# Editing a minibinder against a Globicatella beta-lactamase

The target was a protein from Globicatella that contains a class A beta-lactamase catalytic domain.

Target sequence: MNKFTFLFLSLTLWIVSNEKPIKAQDITTTEATEMTSITSEANETNQTTEANDSSTSETKYIIDTEVSWPEINQSFEEQSSSNMIAEFNDQTKSLIVDQISIIKEQSKTSSIFVQAANRQLSSSEDATEVLPADDLIKLFIAAVYFHQIETKQITAADTVNIAEQAIIPGSTLANLPQDKSYSLKVLVQLMLQSHDNMATDLLIESLGGLEKVNQQIQELGFIQTTLVNNMATELSGTVNQYNETSASDLANLLLALFQGVLFDEEINQEALTMYSQHGPIGIANNLANNQLFYGLKAKAMQEGMLHDALLYEVESGVPVVIVVMSEQLNDAENRLDNLGYQLNHLIME

The starting binder, 86 residues long: MSRDYSGFSKEDLEDALEILENGEREKFDEVFEDLIYYAYERGASAEIVDRILELYIAYQQNEDDEDITEEVIEEAIEIVYELMAQ

Predicted starting complex, target first:
């Protein structure tokens, strides 16, 4: 219907992902069916055998489907037994582990998830630490939006009048006509693509308010993630409790979305498009300018926060997930850039 | 509101068209904002408003990509002509 909107998101995704939607759709359709059964099994496994995964337990992945994490990880294990990433260079692997350790030592707190295919390079303890989510909470609000579309509570074309919304300076929406209605789809685009805090707070209310959105984040399986404040409150800088998440919840969101198991096929493909980002940014800064990734480089809302959460495919088609949440990290940009560089060398060689 | 958009006319659209055709990118934020104000003033459909907003978002995200920016300009010009035809 809006040819240009489809063309623009699809042009950027069309250039990089035109072949990938066909490939991802094929994998997603097959794995979504099998993933439903595996989510139930993975839930039991994490609760009993891996203390590092207990706080993100696989019960979180049983939302309204029987999707199972072991089949997602099994697919990556099959790839790692191939030529793509069959063997890591021990020295490069040691450098990645060292960079993770330095980030942990040089920050007040951190939460880190690093995985190439089926090989998680971060410990469970590294990934399950809970920090202020800052800008990354928007990734979970978008997940609730797509959940409510899938369950037919809303449509993308539904509109909201912004007359009573508090203006947040610096938001793109703040400069647009007030006392007008805007579609939920555009608000999600503003939230994810422009870090629009005014659009975010409108979405939270349109999705049913803080309590309902937080409940649905938990129902989707992200139990280390809490939404207790809107963006206006978070920006005040004087709150009793911040919105929180972990690198584990972020990584699981991106992995489930990428593998097509978070939502029904059509909705999941629309979500993939909405979560896409382009160009070298944040921890992916050393990648090609036209590199497609899914997730968000946080635009820091609180001083001293540097958060990146992204999933991308290298040329071999191997997915890479990097999530780094940090508070007061010394030399943060260089450390994240070096971690991304070392991980890409590990995977490409 | 921060803008007074009463009295927007086809002359305002012609000014936007000139800015777009000349590629005066330093004025593009104002052009997209003005197009959205004009669309609401004239009762344009939600689909047209969404198209303008999606172009604006794409422009802001891709200012350094010449191919995407040229596509944004071309589509924005088409929207101006559609609004002028109303």
């Amino acid at each position: 219907m809006n040819k240009f909107t489809f063309l623009f998101l699809s042009l950027t995704l069309w250039i990089v992902s035109n072949e990938k939607p066909i490939k991802a759709q094929d994998i997603t359709t097959t794995e979504a069916t099998e993933m439903t059964s595996i989510t139930s099994e993975a839930n039991e496994t994490n609760q009993t055998t891996e203390a590092n995964d207990s706080s993100t337990s696989e019960t979180k992945y049983i939302i309204d489907t029987e999707v199972s994490w072991p089949e997602i990880n099994q697919s990556f294990e099959e790839q790692s037994s191939s030529n793509m990433i069959a063997e890591f260079n021990d020295q490069t692997k040691s450098l990645i582990v060292d960079q993770i350790s330095i980030i942990k030592e040089q920050s007040k707190t951190s939460s880190i998830f690093v995985q190439a295919a089926n090989r998680q390079l971060s410990s469970s303890e590294d990934a399950t630490e809970v920090l202020p989510a800052d800008d990354l909470i928007k990734l979970f609000i978008a997940a609730v939006y797509f959940h409510q579309i899938e369950t037919k509570q809303i449509t993308a074309a539904d509109t909201v009048n912004i007359a009573e919304q508090a203006i947040i300076p610096g938001s793109t929406l703040a400069n647009l006509p007030q006392d007008k209605s805007y579609s939920l789809k555009v608000l999600v685009q503003l939230m994810l693509q422009s870090h629009d805090n005014m659009a975010t707070d409108l979405l939270i209310e349109s999705l049913g308010g803080l309590e309902k959105v937080n409940q649905q984040i938990q129902e989707l399986g992200f139990i280390q993630t809490t939404l207790v404040n809107n963006m206006a409150t978070e920006l005040s800088g004087t709150v009793n409790q911040y919105n929180e998440t972990s690198a584990s919840d972020l990584a699981n969101l991106l992995l489930a979305l990428f593998q097509g198991v978070l939502f029904d096929e059509e909705i999941n493909q629309e979500a993939l498009t909405m979560y896409s980002q382009h160009g070298p940014i944040g921890i992916a800064n050393n990648l090609a300018n036209n590199q497609l990734f899914y997730g968000l480089k946080a635009k820091a809302m609180q001083e001293g926060m540097l958060h990146d959460a992204l999933l991308y495919e290298v040329e071999s088609g191997v997915p890479v997930v990097i999530v780094v949440m940090s508070e007061q990290l010394n030399d943060a940009e260089n450390r994240l850039d070096n971690l991304g560089y070392q991980l890409n060398h590990l995977i490409m060689e | 509101m921060s803008r007074d958009y009463s009295g927007f006319s086809k002359e305002d659209l012609e000014d936007a068209l000139e800015i777009l055709e000349n590629g005066e990118r330093e004025k593009f934020d104002e052009v997209f904002e003005d197009l959205i104000y004009y669309a609401y003033e004239r009762g344009a459909s939600a689909e047209i408003v969404d198209r303008i907003l999606e172009l604006y978002i794409a422009y802001q995200q891709n200012e350094d990509d010449e191919d995407i920016t040229e596509e944004v300009i071309e589509e924005a010009i088409e929207i101006v002509y559609e609004l002028m035809a109303q």

The site ran mainly from the target's Thr172 to Gln193. It comprised a loop bearing Leu176, Pro177 and Lys180, a short strand through Tyr182 and Ser183, and the flanking helices. The binder covered it chiefly with its second and third helices.

All structures and binding effects described here were computed rather than measured, and they may be mistaken. Each candidate was made from the running best and compared with it.

## Candidate 1

The binder's Ile36 was changed to Lys and Asp50 to Arg. Ile36, in helix 2, had rested on the target's Pro177. Asp50, in helix 3, had hydrogen-bonded to Ser183 and touched Val186.

Computed binding fell sharply, and no reliable pose emerged. Lys probably suited the nonpolar proline poorly, while Arg replaced a short hydrogen-bond acceptor with a long positive chain near the target's Lys185. Either could have been responsible.

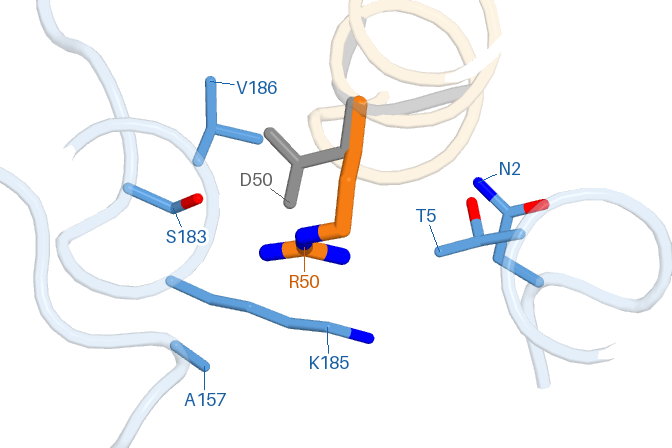
Asp50 to Arg, overlaid on the earlier pose near Ser183, Lys185 and Val186, with the old side chain gray, the new one orange and target residues blue. Dashes in these pictures mark polar contacts in a single prediction; a bond that most other predictions lack is treated as absent in the text.

## Candidate 2

Both edits lay in helix 3: Tyr56 to Gln and Gln60 to Thr. The tyrosine had packed against the target's Thr172, and the glutamine had hydrogen-bonded to it.

The pair was predicted to weaken binding greatly. The binder shifted, Gln56 only grazed Thr172, and Thr60 had no stable partner. The smaller side chains apparently could not cover and reach this end of the site.

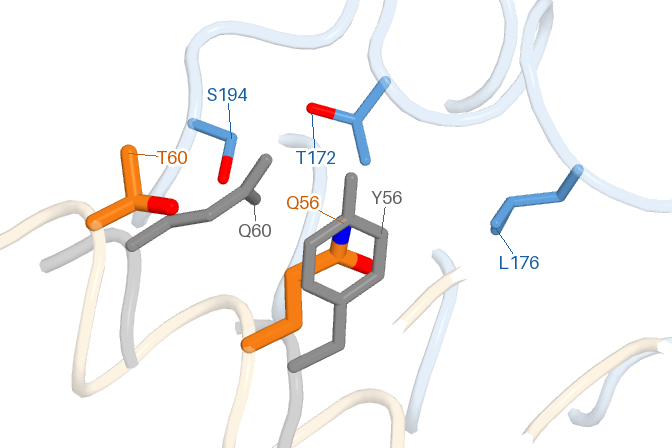
Tyr56 to Gln and Gln60 to Thr, with the target's Thr172, Leu176 and Ser194.

## Candidate 3

Next came Tyr40 to Phe and Asp65 to Asn. Tyr40, in helix 2, had lain against the target's Pro177, Lys180 and Tyr182 and hydrogen-bonded to the Ser181 backbone. Asp65, in a loop, had made no lasting contact.

Computed binding went up, and this became the running best. Phe40 kept the packing without the hydrogen bond, suggesting that the ring mattered more than its hydroxyl. The uncharged Asn65 brushed the target's His278, Asn289 and Asn290. The gain could not be assigned to either edit alone.

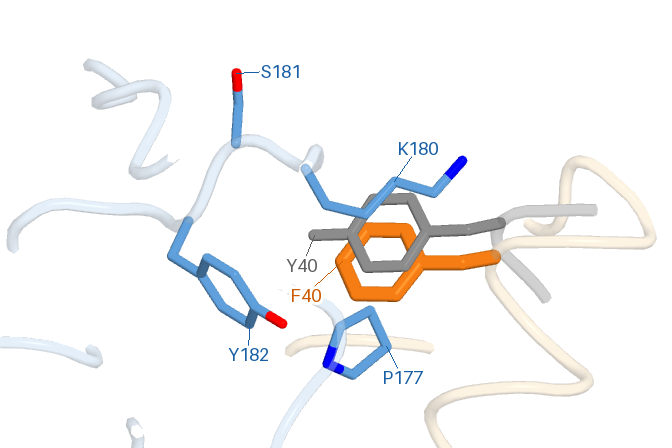
Tyr40 to Phe among the target's Pro177, Lys180, Ser181 and Tyr182.

## Candidate 4

This candidate combined Met1 to Ile with Phe40 to Leu. The terminal methionine had touched the target's Ile167, and Phe40 had sat against Pro177, Lys180 and Tyr182.

The predicted effect was strongly negative. The pose moved and Ile1 just reached Asn175, although Leu40 kept the ring's partners. A branched side chain may fit there less snugly than a flat ring, but the edit at position 1 could also have contributed.

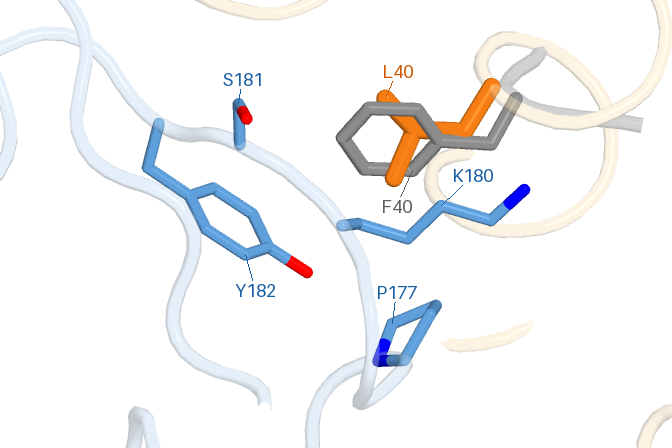
Phe40 to Leu beside the target's Pro177, Lys180 and Tyr182.

## Candidate 5

The edits were Ile36 to Ala and Glu54 to Tyr. Ile36 had packed on the target's Pro177. Glu54, in helix 3, had formed a salt bridge with Lys185 and touched Phe8 and Gln189.

Together they were expected to hurt badly. In a shifted pose, Ala36 still met Pro177, while Tyr54 lay against Trp14 and Gln189. Losing the charge pair was a likely cost, as was the reduced nonpolar surface of alanine.

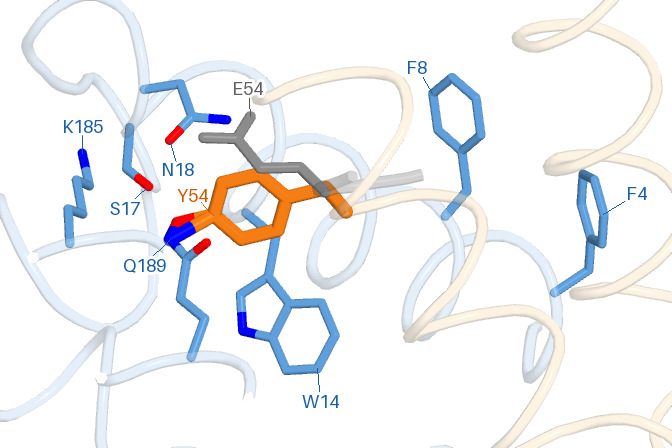
Glu54 to Tyr, with the target's Phe8, Trp14, Lys185 and Gln189.

## Candidate 6

The only edit was Glu75 to Met, in helix 4, where the glutamate had no consistent target partner.

Computed binding was essentially unchanged, so the running best stayed. The pose shifted, and Met75 reached Leu7 and Leu11 near the target's N-terminus. Methionine suits leucines chemically, yet this added contact brought no evident benefit.

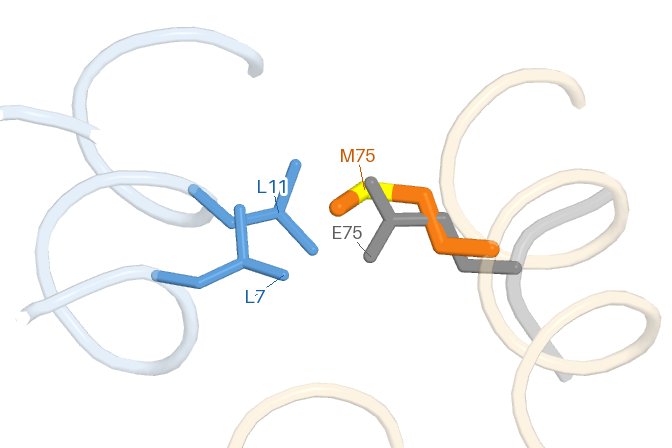
Glu75 to Met next to the target's Leu7 and Leu11.

## Candidate 7

Ser2 to Thr was paired with Tyr37 to Arg. Ser2, in the binder's opening loop, had stayed clear of the target, whereas Tyr37, in helix 2, had leaned on Pro177.

The predicted effect was neutral, and neither edit was kept. Thr2 remained unengaged. With the pose shifted, Arg37 packed on Pro177 and hydrogen-bonded to the Asn175 backbone, so its long side chain may have stood in for the ring.

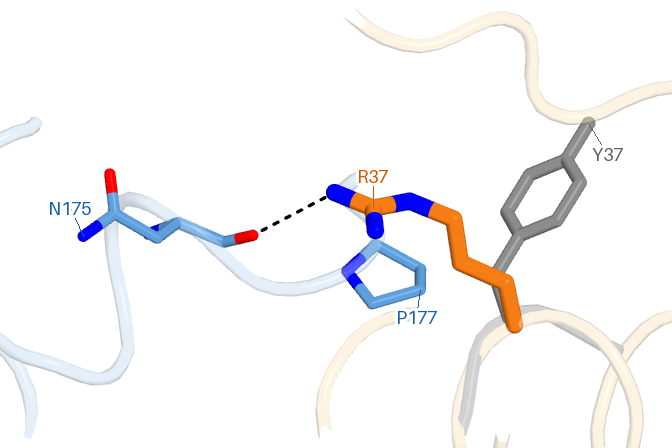
Tyr37 to Arg near the target's Asn175 and Pro177.

## Candidate 8

Here the edits were Phe40 to Trp and Glu75 to Leu. Phe40 had contacted the target's Pro177, Lys180 and Tyr182, and Glu75 had held no regular contact.

Computed binding dropped steeply. The binder moved, and Trp40 kept Pro177 and Lys180 but traded Tyr182 for Ser181. Leu75 found no partner. Since position 75 had tolerated methionine, the oversized ring was the likelier cause, though it was not tested alone.

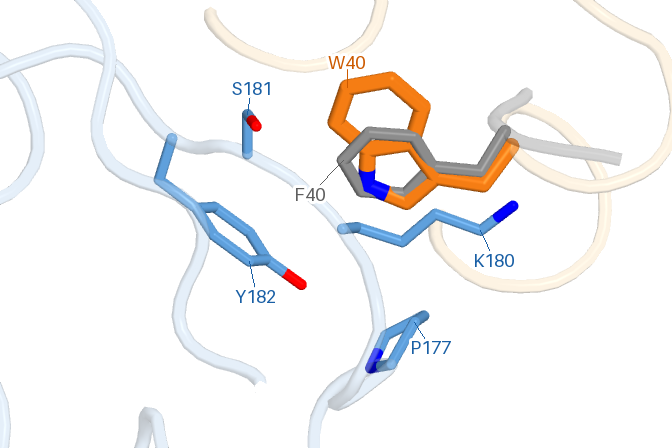
Phe40 to Trp with the target's Pro177, Lys180, Ser181 and Tyr182.

## Candidate 9

A single edit, Gln61 to Ala, altered the end of helix 3. The glutamine had packed against the target's Gln193 and hydrogen-bonded to its backbone.

The edit was predicted to strengthen binding and was carried forward. Ala61 still touched Gln193, without the hydrogen bond. That bond may not have repaid the cost of fixing a long polar side chain in place, and alanine also favors a helix.

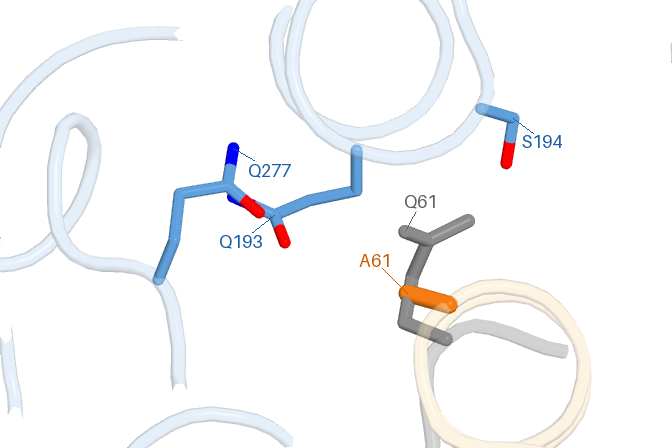
Gln61 to Ala beside the target's Gln193 and Ser194.

## Candidate 10

Ile57 to Gln came with Asn62 to Ser. Ile57, in helix 3, had nestled among the target's Gln189, Leu190 and Gln193. Asn62, in the following loop, had scarcely reached His278.

Binding was predicted to weaken severely, and the binder could not be placed with confidence. Putting a polar amide into a central nonpolar contact was the probable cause, although the edits were not separated.

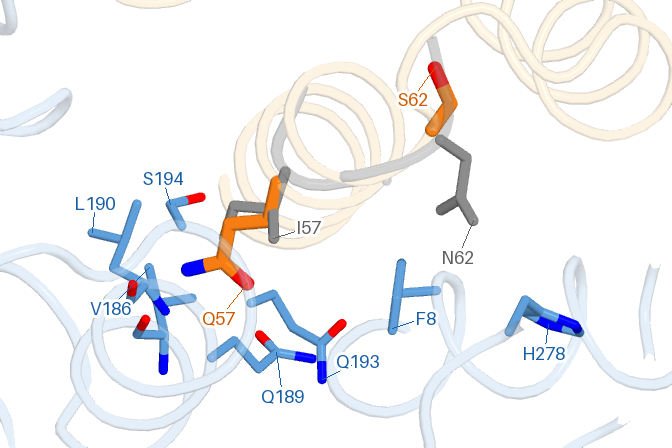
Ile57 to Gln and Asn62 to Ser, overlaid on the earlier pose with the target's Gln189, Leu190, Gln193 and His278.

## Candidate 11

Position 61 was edited again, this time Ala61 to Glu. The alanine had rested against the target's Gln193.

Computed binding went down. Glu61 kept that contact and gained a salt bridge and a backbone hydrogen bond with Lys297, but the binder's Tyr56 lost its packing on Thr172. As with glutamine, a long polar side chain here seemed to cost more than its bonds returned.

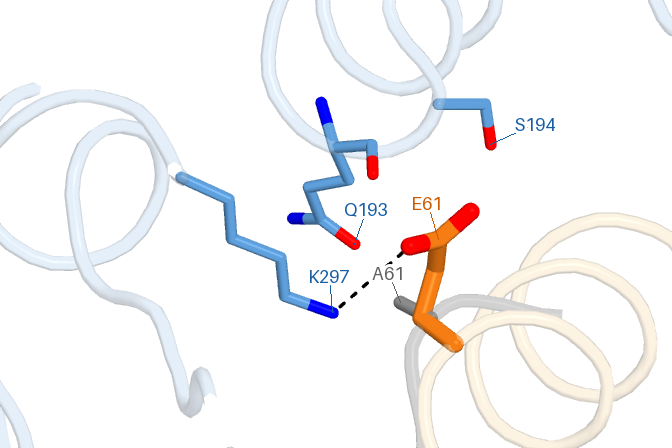
Ala61 to Glu with the target's Gln193, Ser194 and Lys297.

## Candidate 12

Glu71 to Asp shortened a side chain in helix 4 that had lain against the target's Leu11 and Trp14.

This was expected neither to help nor to hurt, and it was not adopted. The pose shifted and Asp71 only skimmed Leu7, suggesting that the original packing had contributed little.

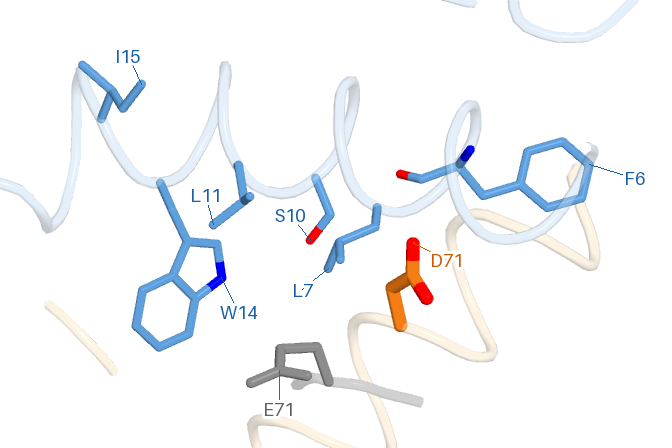
Glu71 to Asp near the target's Leu7, Leu11 and Trp14.

## Candidate 13

Helix 2 received Glu33 to Gln and Ile36 to Val. Glu33 had lightly touched the target's Asn175 and Leu176, while Ile36 had packed on Leu176 and Pro177.

The predicted effect was positive, giving a new running best. Gln33 settled against Asn175, and Val36 kept both partners. The binder's Tyr5 also gained contact with Pro177 and a hydrogen bond to the Asn175 backbone, and Leu53 reached Leu176. Removing a charge and trimming a nonpolar side chain may have let the helix sit closer, but their shares were unknown.

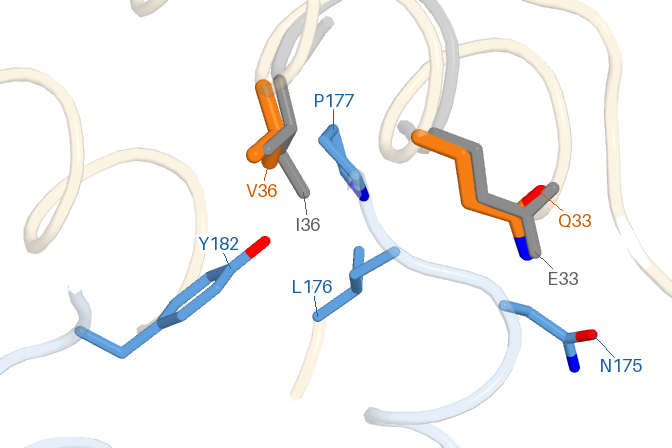
Glu33 to Gln and Ile36 to Val against the target's Asn175, Leu176 and Pro177.

## Candidate 14

Ile68 to Ser was tried alone. The isoleucine, in helix 4, had packed against the target's His278.

The edit was expected to hurt binding. Ser68 made no persistent contact, and the pose moved. Serine was probably too small and polar to cover the histidine ring.

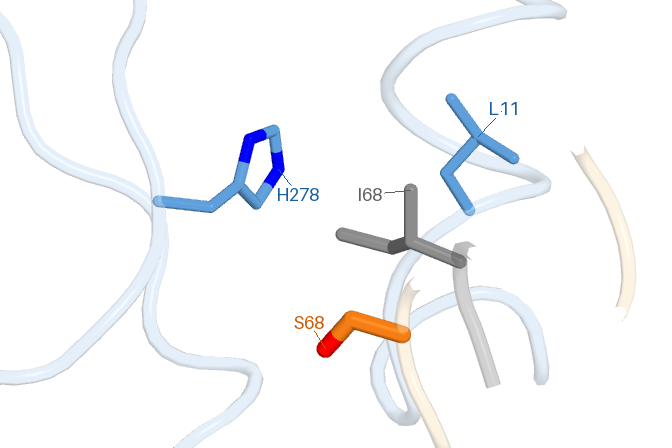
Ile68 to Ser with the target's Leu11 and His278.

## Candidate 15

Glu75 to Gln and Glu78 to Asn removed negative charges from helix 4. Neither glutamate had engaged the target steadily.

Computed binding held level, and the running best was retained. The amides likewise found no partners, which probably explained the indifference, although the binder's Glu54 gained a hydrogen bond to Gln189.

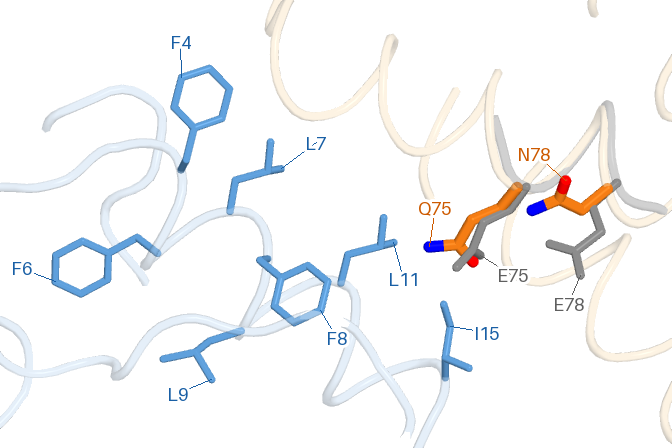
Glu75 to Gln and Glu78 to Asn, with the target's Phe4, Leu7, Phe8 and Leu11.

## Candidate 16

The edit was Tyr5 to Pro, in the opening loop. Tyr5 had hydrogen-bonded to the backbone of the target's Asn175 and packed on Pro177.

Little change in binding was predicted, and the tyrosine stayed. Pro5 lost both contacts, and in the shifted pose the binder's Gln33 left Asn175 and its Glu41 lost a salt bridge with Lys180. The contacts did not explain why this cost so little.

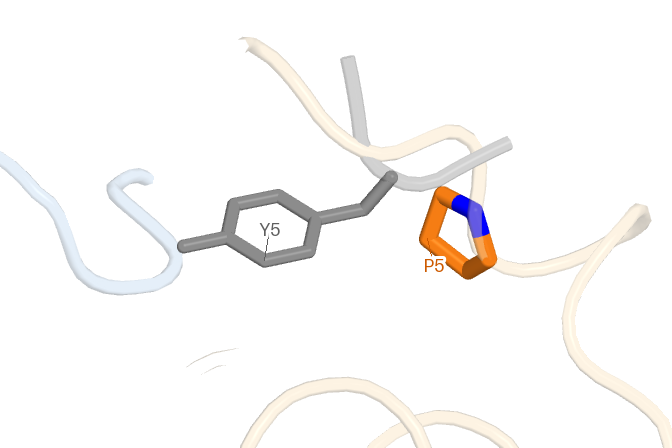
Tyr5 to Pro, with the old binder overlaid on the new pose and no target residue near enough to draw.

## Candidate 17

Glu78 to Arg reversed a charge in helix 4, at a position with no stable target contact.

The predicted effect was negligible, and the edit was dropped. Arg78 also stayed free of the target, so its charge presumably had little to act on.

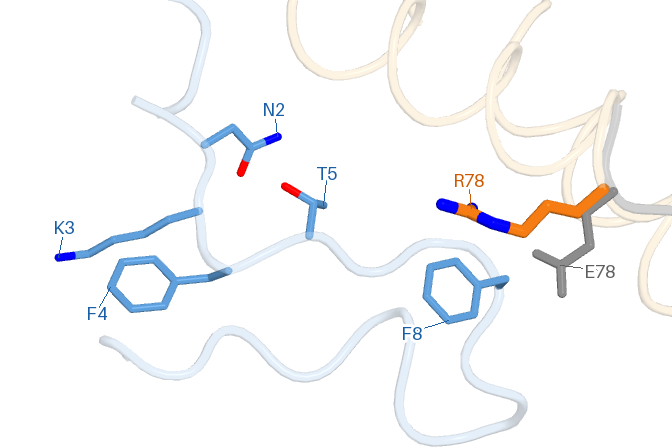
Glu78 to Arg, with the target's Lys3, Phe4 and Phe8.

## The best design

Candidate 13 was the best overall. It carried Glu33 to Gln, Ile36 to Val, Tyr40 to Phe, Gln61 to Ala and Asp65 to Asn. Its computed binding was far stronger than that of the start, and its interface was modelled with confidence.

Final sequence: MSRDYSGFSKEDLEDALEILENGEREKFDEVFQDLVYYAFERGASAEIVDRILELYIAYQANEDNEDITEEVIEEAIEIVYELMAQ

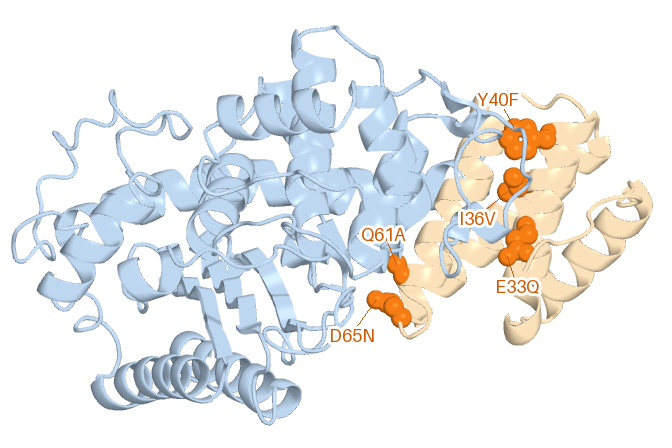
The whole final complex, with the target pale blue, the binder pale orange and the side chains that differ from the start as orange spheres.

## What this target wants from a binder

The predictions favored nonpolar packing at the center: binder Val36 on the target's Leu176 and Pro177, Phe40 against Pro177, Lys180 and Tyr182, and Ile57 against Leu190 and its neighboring glutamines. Leu53, never edited, also packed there. Around this core, they favored keeping Asp50 at Ser183, Glu54 at Lys185, and Tyr56 and Gln60 at Thr172, with neutral amides at binder positions 33 and 65. These preferences were inferred from paired edits.

Single edits gave firmer evidence for a small side chain at position 61 and a sizeable nonpolar one at 68, against the target's His278. Binder positions 2, 5, 37, 71, 75 and 78 tolerated the changes tried.

The predictions argued against Lys or Ala at 36, Leu or Trp at 40, a polar residue at 57 or 68, and a long polar one at 61. They also disfavored giving up the acids at 50 and 54 or shrinking 56 and 60. An extra hydrogen bond or salt bridge was not, by itself, a dependable sign of stronger computed binding.